An antibody Fv against the bacterial UPF0434 protein KJ682_01630

Let us begin with the starting design, an antibody Fv, and how it sat on its target, the bacterial UPF0434 protein KJ682_01630. Every structure and effect I describe came from computational prediction, and none has been confirmed by experiment.

The target sequence: MLDPKLLEILACPACRQPVTPDEAHAWLYCRKCAVRYRVEDGIPIMLVEEAEKWDPAREQAGPGTQDREQG

The starting design: VH: QVQLVQSGAEVKKPGASVKVSCKASGYTFTSHHMHWVRQAPGQGLEWMGEINPKNGETNYNEKFNTRVTMTRDTSTSTVYMELSSLRSEDTAVYYCVLNMFTTEDEYKAYWGQGTTVTVSS VL: DIQLTQSPSFLSASVGDRVTITCSASTSSNNLEWYQQKPGKAPKLLIYTVSFLASGVPSRFSGSGSGTEFTLTISSLQPEDFATYYCHQDYLGSFTFGQGTKLEIK

The two are predicted to dock like this:
Amino acid sequence: MLDPKLLEILACPACRQPVTPDEAHAWLYCRKCAVRYRVEDGIPIMLVEEAEKWDPAREQAGPGTQDREQG
Amino acid sequence: QVQLVQSGAEVKKPGASVKVSCKASGYTFTSHHMHWVRQAPGQGLEWMGEINPKNGETNYNEKFNTRVTMTRDTSTSTVYMELSSLRSEDTAVYYCVLNMFTTEDEYKAYWGQGTTVTVSS
Amino acid sequence: DIQLTQSPSFLSASVGDRVTITCSASTSSNNLEWYQQKPGKAPKLLIYTVSFLASGVPSRFSGSGSGTEFTLTISSLQPEDFATYYCHQDYLGSFTFGQGTKLEIK
């Protein structure tokens, strides 16, 4: 679990936008760049070359959004 | 709604300094970096630098780094840009700029209304 | 220093034309935006992250490219599209604009 004070200061290393953790605090997401950064042993790996591509449209969806996303 | 409201126009002599303010509202002031961009008459857009309003850390364009100082006041949600040793070529419109996602996931660029600084002998 | 070079610097075209403006970056990144600026106004965001259309921007505008080479395309030029266009890169603490492309409508 990441310290809430750390989360307040974390920014995407590429674009400086705020990042958002998942519930498990395993990943930090940048919506602008459409990438995620992993968290290893409580340490965010905030390096552009370590970013994984992430598609915001393919996240978990509620019943209504599920029909749209999985079509 | 996000607003960036800048201080009024300034007329200065060469060698003086100018300090422009940008008051932000409608979002969490410390959540995003603020940029300063200027535009001389008939010229393109020129980035001057940025400030992180949470901690006051700055990153300046090398062209200005000996003459520009950016600060903020979190109690008034205001950023400041001060340019010293003014020259006639510093005559420009100065903008504060913020880019962010809205709560509706729309990415937007917010520009202050601009502050005209005129440097004349 | 990141540098962005636009081509052409000036462009004259007719209503209905397909217009293409290019931007060459000294640093490879997909954090590339396009702005439109009309006289006396602040720039307006058109495209972010190479190809994503900003809210409220007409679909005749599109962006493409990768690496160091990017394009802005207007598929069918309208009278309200006369403006100056800037590419912009927000990458690794660099917030850089191209020199601009002035588009005149005949």

Residues are numbered sequentially along each chain, without a standard antibody scheme. Binder residues carry the label VH or VL, and all others belong to the target.

The Fv sat mainly on two loop segments of the target, A14 to P18 and R31 to C33. On the first, VH E50 formed a salt bridge with R16, VH H33 lay against that same arginine, VH H32 met P18, and VH N99 made a backbone hydrogen bond to Q17. VL Y91 and VL L92 covered A14, with the leucine adding a backbone hydrogen bond there and reaching target V48. Nearby, VH K54 touched target I9.

On the second segment, VH D105 paired with R31 and VL E33 with K32. VH F101 lay against both basic residues, VH Y107 flanked K32, VL T49 hydrogen bonded to the K32 backbone, and VL N31 rested on C33. Each variant was built on the best design up to that point and compared with it. I will call that design the reference.

We start with VH T103S, in CDR-H3, whose predicted consequence was preserved binding. Neither threonine nor serine held a steady contact with the target. The replacement kept the hydroxyl and removed a methyl group that apparently had little to do at the interface. The starting design remained the reference.

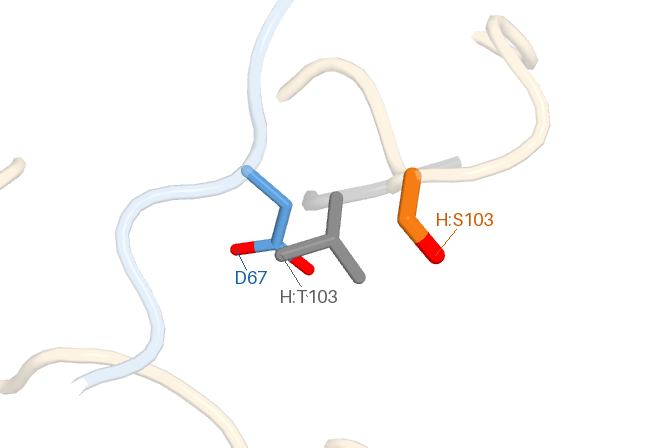
VH T103S is shown near target D67, with the old side chain in gray, the new one in orange and the target in blue, as in the other close-ups. Dashes in these pictures mark polar contacts in a single prediction; only those that persist from model to model count as bonds in the text.

Relative to the reference, VH K108F, also in CDR-H3, made the Fv an equivalent binder in the prediction. Exchanging a positive charge for an aromatic ring is a substantial chemical change, but neither side chain engaged the target consistently. The pose did move: VL T49 settled against target K32 and VL Y91 against C33, while VH H32 left P18. Those differences may have offset one another, and the replacement was not kept.

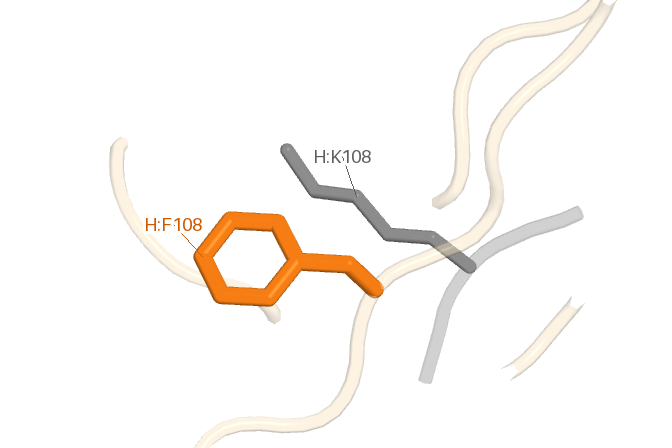
VH K108F is shown, with no target residue close enough to be drawn.

VL N31I, in CDR-L1, appeared to compromise predicted binding. The asparagine had rested against target C33, and with isoleucine the complex could not be placed reliably. One might expect a hydrophobic residue to suit a cysteine neighbor. However, isoleucine branches close to the backbone and has no polar group, so either its shape or its chemistry may have been the difficulty. The asparagine stayed.

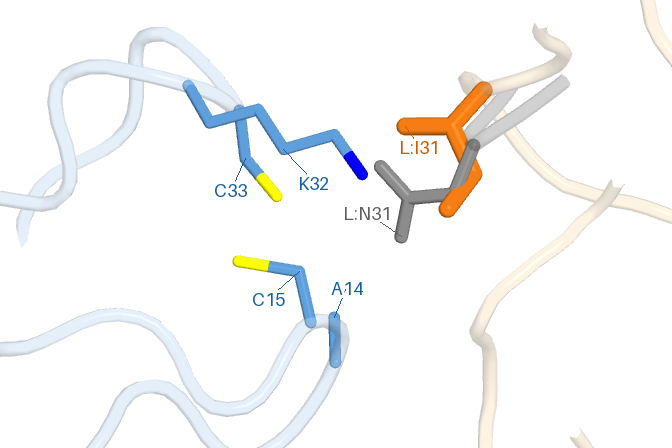
VL N31I is laid onto the earlier design's pose, beside target A14, C15, K32 and C33.

The consequence of VL Y91M, in CDR-L3, was greatly weakened binding in the model. The tyrosine had covered target A14, whereas the methionine variant found no dependable position on the target. An alanine offers only a small surface, and my inference is that a broad, rigid ring covered it and the surrounding backbone better than a flexible chain could. Tyrosine was retained.

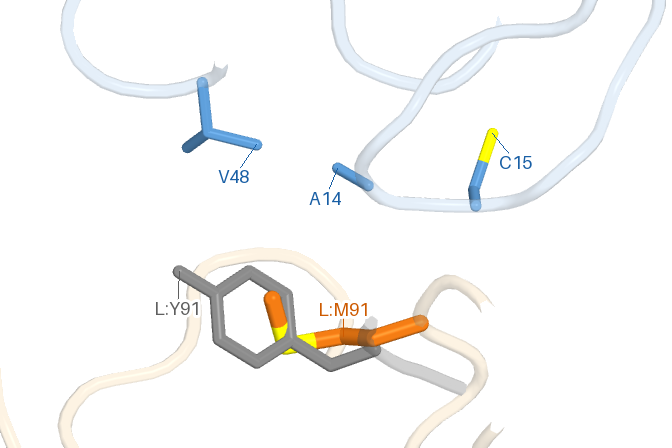
VL Y91M is laid onto the earlier design's pose, beside target A14, C15 and V48.

Relative to the reference, VL Y48W, in the framework just before CDR-L2, made the Fv a better predicted binder. The tyrosine had no consistent contact with the target, while the tryptophan just grazed R31 and K32. A larger ring system can reach farther and suits the long side chains of arginine and lysine. Such light contact is only a partial explanation, though, and the ring may also have helped seat its neighbors. In this model VL N31, for example, was hydrogen bonded to target K32. The variant became the reference, with VL W48 carried forward.

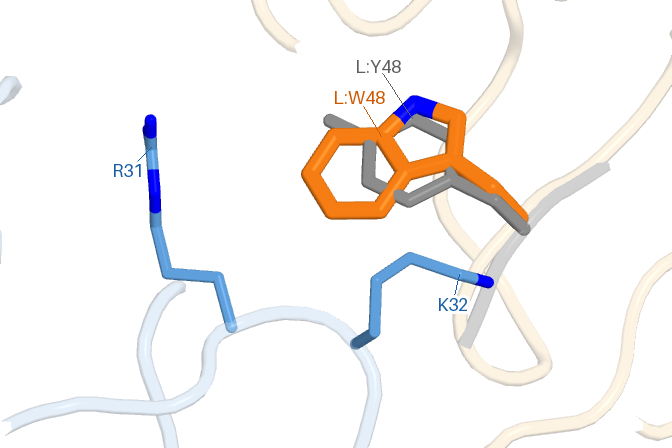
VL Y48W is shown with target R31 and K32, the old binder laid onto the new pose.

VL N31I, now made in the presence of VL W48, appeared to compromise predicted binding severely. In this reference the asparagine lay against target K32 and C33 as well as making its hydrogen bond to K32. Isoleucine again left the model without a trustworthy pose. Its side chain cannot supply that bond, which may explain the steeper loss, although the earlier result suggests that fit mattered too. The reference was unchanged.

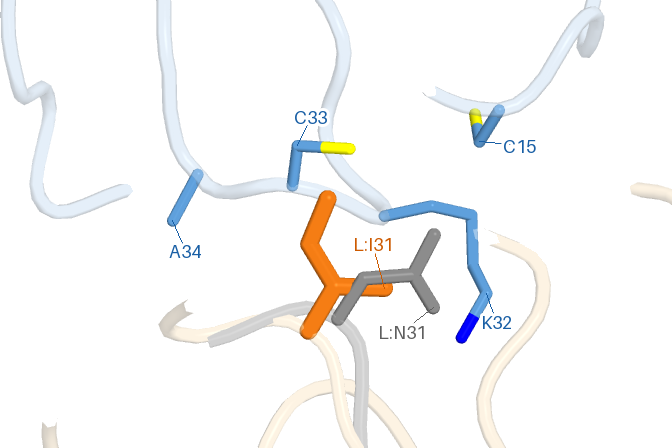
VL N31I is laid onto the earlier design's pose, beside target C15, K32, C33 and A34.

The modelled consequence of VH D105N, in CDR-H3, was sharply weakened binding. The aspartate's salt bridge with target R31 gave way to a faint touch from asparagine. The pose also shifted, and the packing of VL E33 against target K32 and of VL D90 against C15 was lost. This comparison is instructive because the two side chains are nearly the same size and shape. It points to the negative charge as what this position contributed, perhaps helping to align the whole interface. The aspartate stayed.

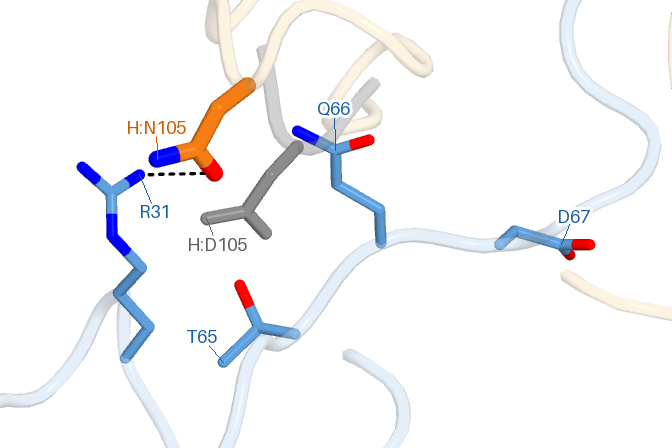
VH D105N is shown with target R31, T65, Q66 and D67.

Relative to the reference, VL E33V, at the end of CDR-L1, made the Fv a far poorer predicted binder. The glutamate had both lain alongside target K32 and formed a salt bridge with it. With valine, no reliable arrangement of the complex emerged. A short hydrophobic side chain offers nothing to the lysine's charged tip, and presumably left it without a partner. The replacement was dropped.

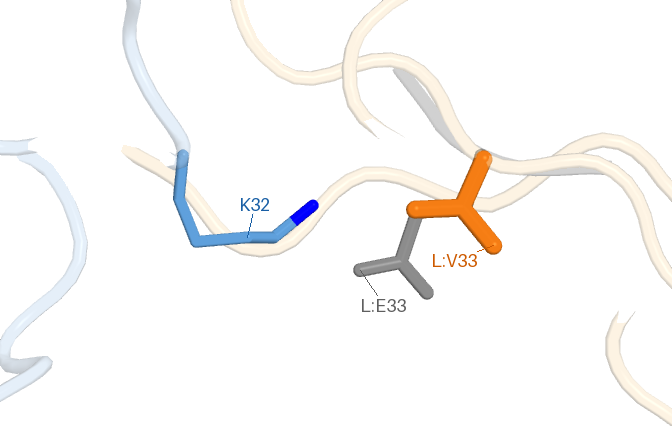
VL E33V is laid onto the earlier design's pose, beside target K32.

VH N59D, in CDR-H2, appeared to compromise binding heavily in the prediction. The asparagine had only brushed target R16, and the aspartate variant had no well-defined pose. An acid near an arginine sounds attractive, and the contacts do not explain this result. Repulsion from VH E50, which paired with R16 in the starting design, is one untested possibility. The reference kept its asparagine.

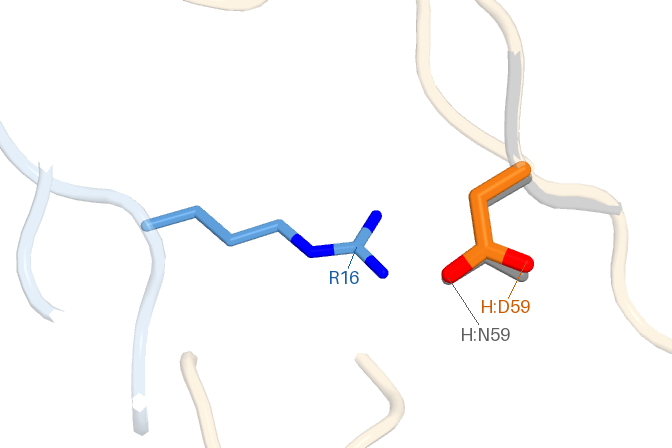
VH N59D is laid onto the earlier design's pose, beside target R16.

The consequence of VL N31K was much weaker predicted binding. The asparagine's hydrogen bond to target K32 and its snug contact with K32 and C33 gave way to a complex that could not be positioned with confidence. Lysine is polar, but it is long and brings a positive charge toward a target lysine. Together with isoleucine, it suggested that this site preferred a compact, neutral, polar group. It was not carried forward.

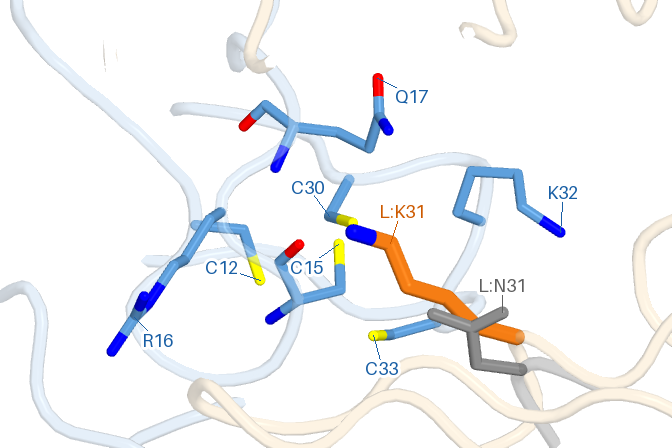
VL N31K is laid onto the earlier design's pose, among target C12, C15, R16, Q17, C30, K32 and C33.

Relative to the reference, VH F101W, in CDR-H3, made the Fv a better binder in the model. Phenylalanine had lain against target R31 and K32. Tryptophan kept both and extended to P18, so that one side chain spanned the two target loops. There were losses elsewhere: VH H32 left P18, VL D90 eased away from C15, and VL E33 no longer packed against K32, though it kept the salt bridge. Proline sits well against an aromatic face, and the wider coverage plausibly outweighed those losses. This variant, carrying both VL W48 and VH W101, became the reference.

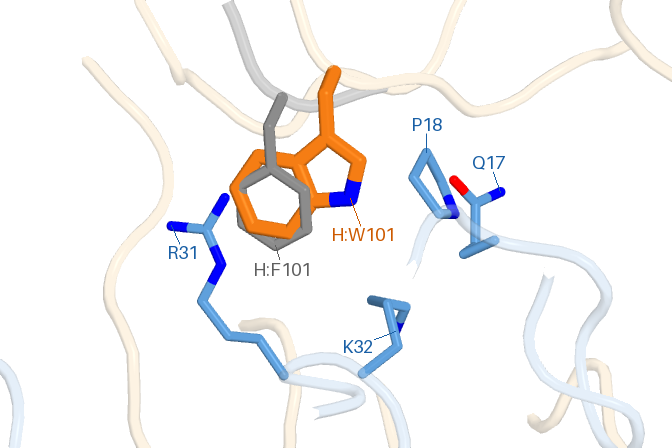
VH F101W is shown with target Q17, P18, R31 and K32.

VL N31A appeared to compromise predicted binding by a wide margin. Alanine still touched target K32 and C33, but the hydrogen bond to K32 was gone. VH Y107 gained a hydrogen bond to that lysine, while VH W101 lost its hold on P18 and K32, and VL Y91 lost C33. Since alanine is small, excess bulk cannot be the whole story at this position. Across all three substitutes, the likeliest reading is that asparagine supplied both the size and the polar group that suited the site. It was retained.

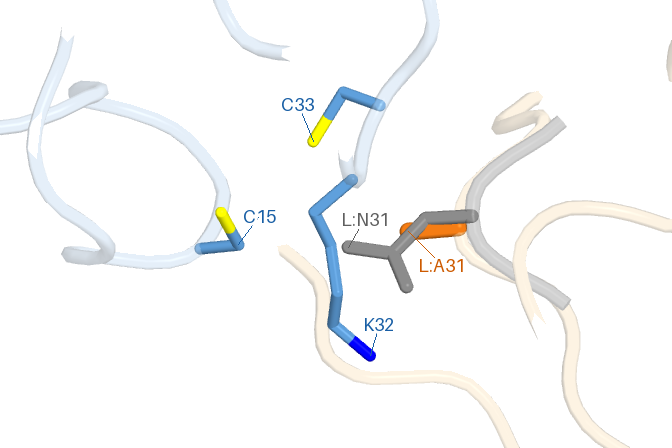
VL N31A is shown with target C15, K32 and C33.

The predicted consequence of VL F52W, in CDR-L2, was weakened binding. Phenylalanine rested on P56 and A57, in a helical part of the target. Tryptophan kept those contacts and added Q60, so the contacts alone do not account for the decline. Notice that the same chemical replacement had helped at VH 101, which means that a larger ring and a wider reach did not guarantee a gain. Phenylalanine stayed.

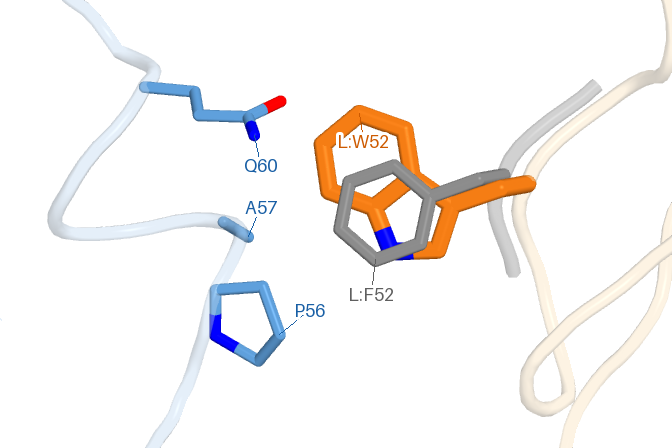
VL F52W is shown with target P56, A57 and Q60.

Relative to the reference, VL D90S, in CDR-L3, made the Fv a much poorer predicted binder. The aspartate had only skimmed target A14 and C15, yet with serine the model settled on no convincing pose. So little direct contact hardly explains so large a loss. The aspartate may have helped shape the loop that presents VL Y91 and VL L92, or added negative charge near target K32, but both ideas are inferences. The reference stood.

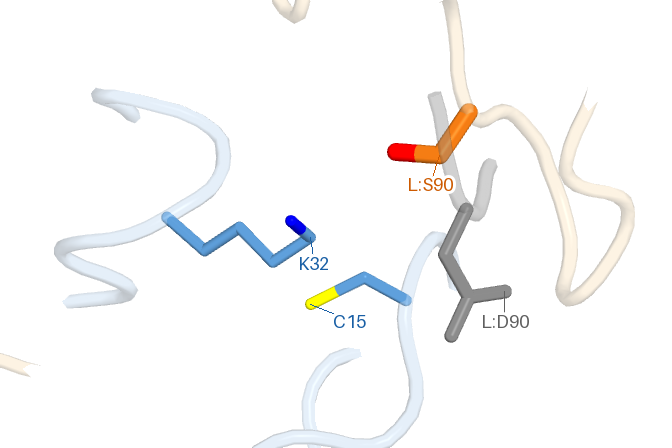
VL D90S is laid onto the earlier design's pose, beside target C15 and K32.

VL E33T appeared to compromise modelled binding severely. Threonine made a hydrogen bond to target K32 in place of the glutamate's salt bridge. The pose shifted, and VH W101 came away from P18 and K32. Valine and threonine are both short and uncharged, and adding a hydroxyl was not enough. The position therefore seemed to need the glutamate's charge, its reach, or both, and the glutamate was kept.

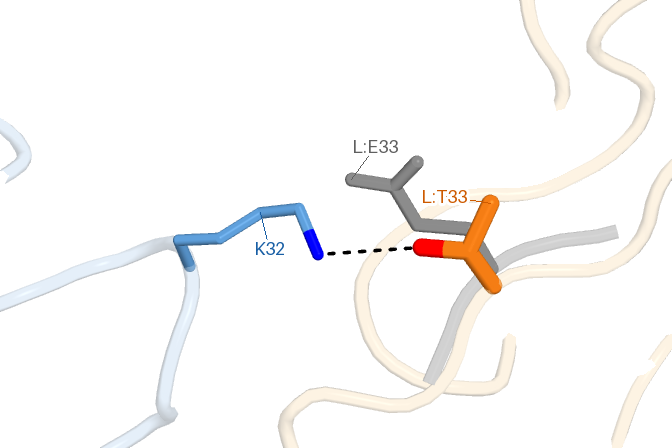
VL E33T is shown with target K32.

The best design overall was thus the starting Fv with VL Y48W and VH F101W. It was predicted to bind far better than the start, with moderate confidence in the modelled interface.

Its sequence: VH: QVQLVQSGAEVKKPGASVKVSCKASGYTFTSHHMHWVRQAPGQGLEWMGEINPKNGETNYNEKFNTRVTMTRDTSTSTVYMELSSLRSEDTAVYYCVLNMWTTEDEYKAYWGQGTTVTVSS VL: DIQLTQSPSFLSASVGDRVTITCSASTSSNNLEWYQQKPGKAPKLLIWTVSFLASGVPSRFSGSGSGTEFTLTISSLQPEDFATYYCHQDYLGSFTFGQGTKLEIK

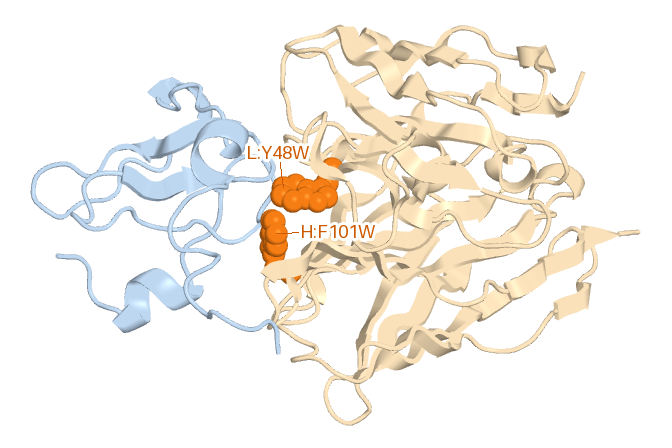
The whole final complex is shown with the target in pale blue, the binder in pale orange and the side chains that differ from the start as orange spheres.

So what does this target want from a binder? The predictions favor an interface centered on its R31 and K32, with an acid for each: aspartate at VH 105 and glutamate at VL 33. Around those pairs they favor broad aromatic surfaces, with tryptophan at VH 101 spanning target P18, R31 and K32, and tryptophan at VL 48 against R31. They also favor the small, neutral amide of VL N31 beside target K32 and C33, and the ring of VL Y91 over A14 and C33. VH H33, VH N99, VH Y107, VL T49 and VL L92 completed the modelled interface, although their preferences were never tested.

The predictions argue against neutralizing either salt bridge, putting a hydrophobic or positive side chain at VL 31, trading the VL 91 ring for a flexible chain, or enlarging VL F52. Light contact was no sign that a position was free to change, since VH N59 and VL D90 were both sensitive. Tolerance appeared only at VH 103 and VH 108, where the side chains had no steady contact with the target before or after replacement.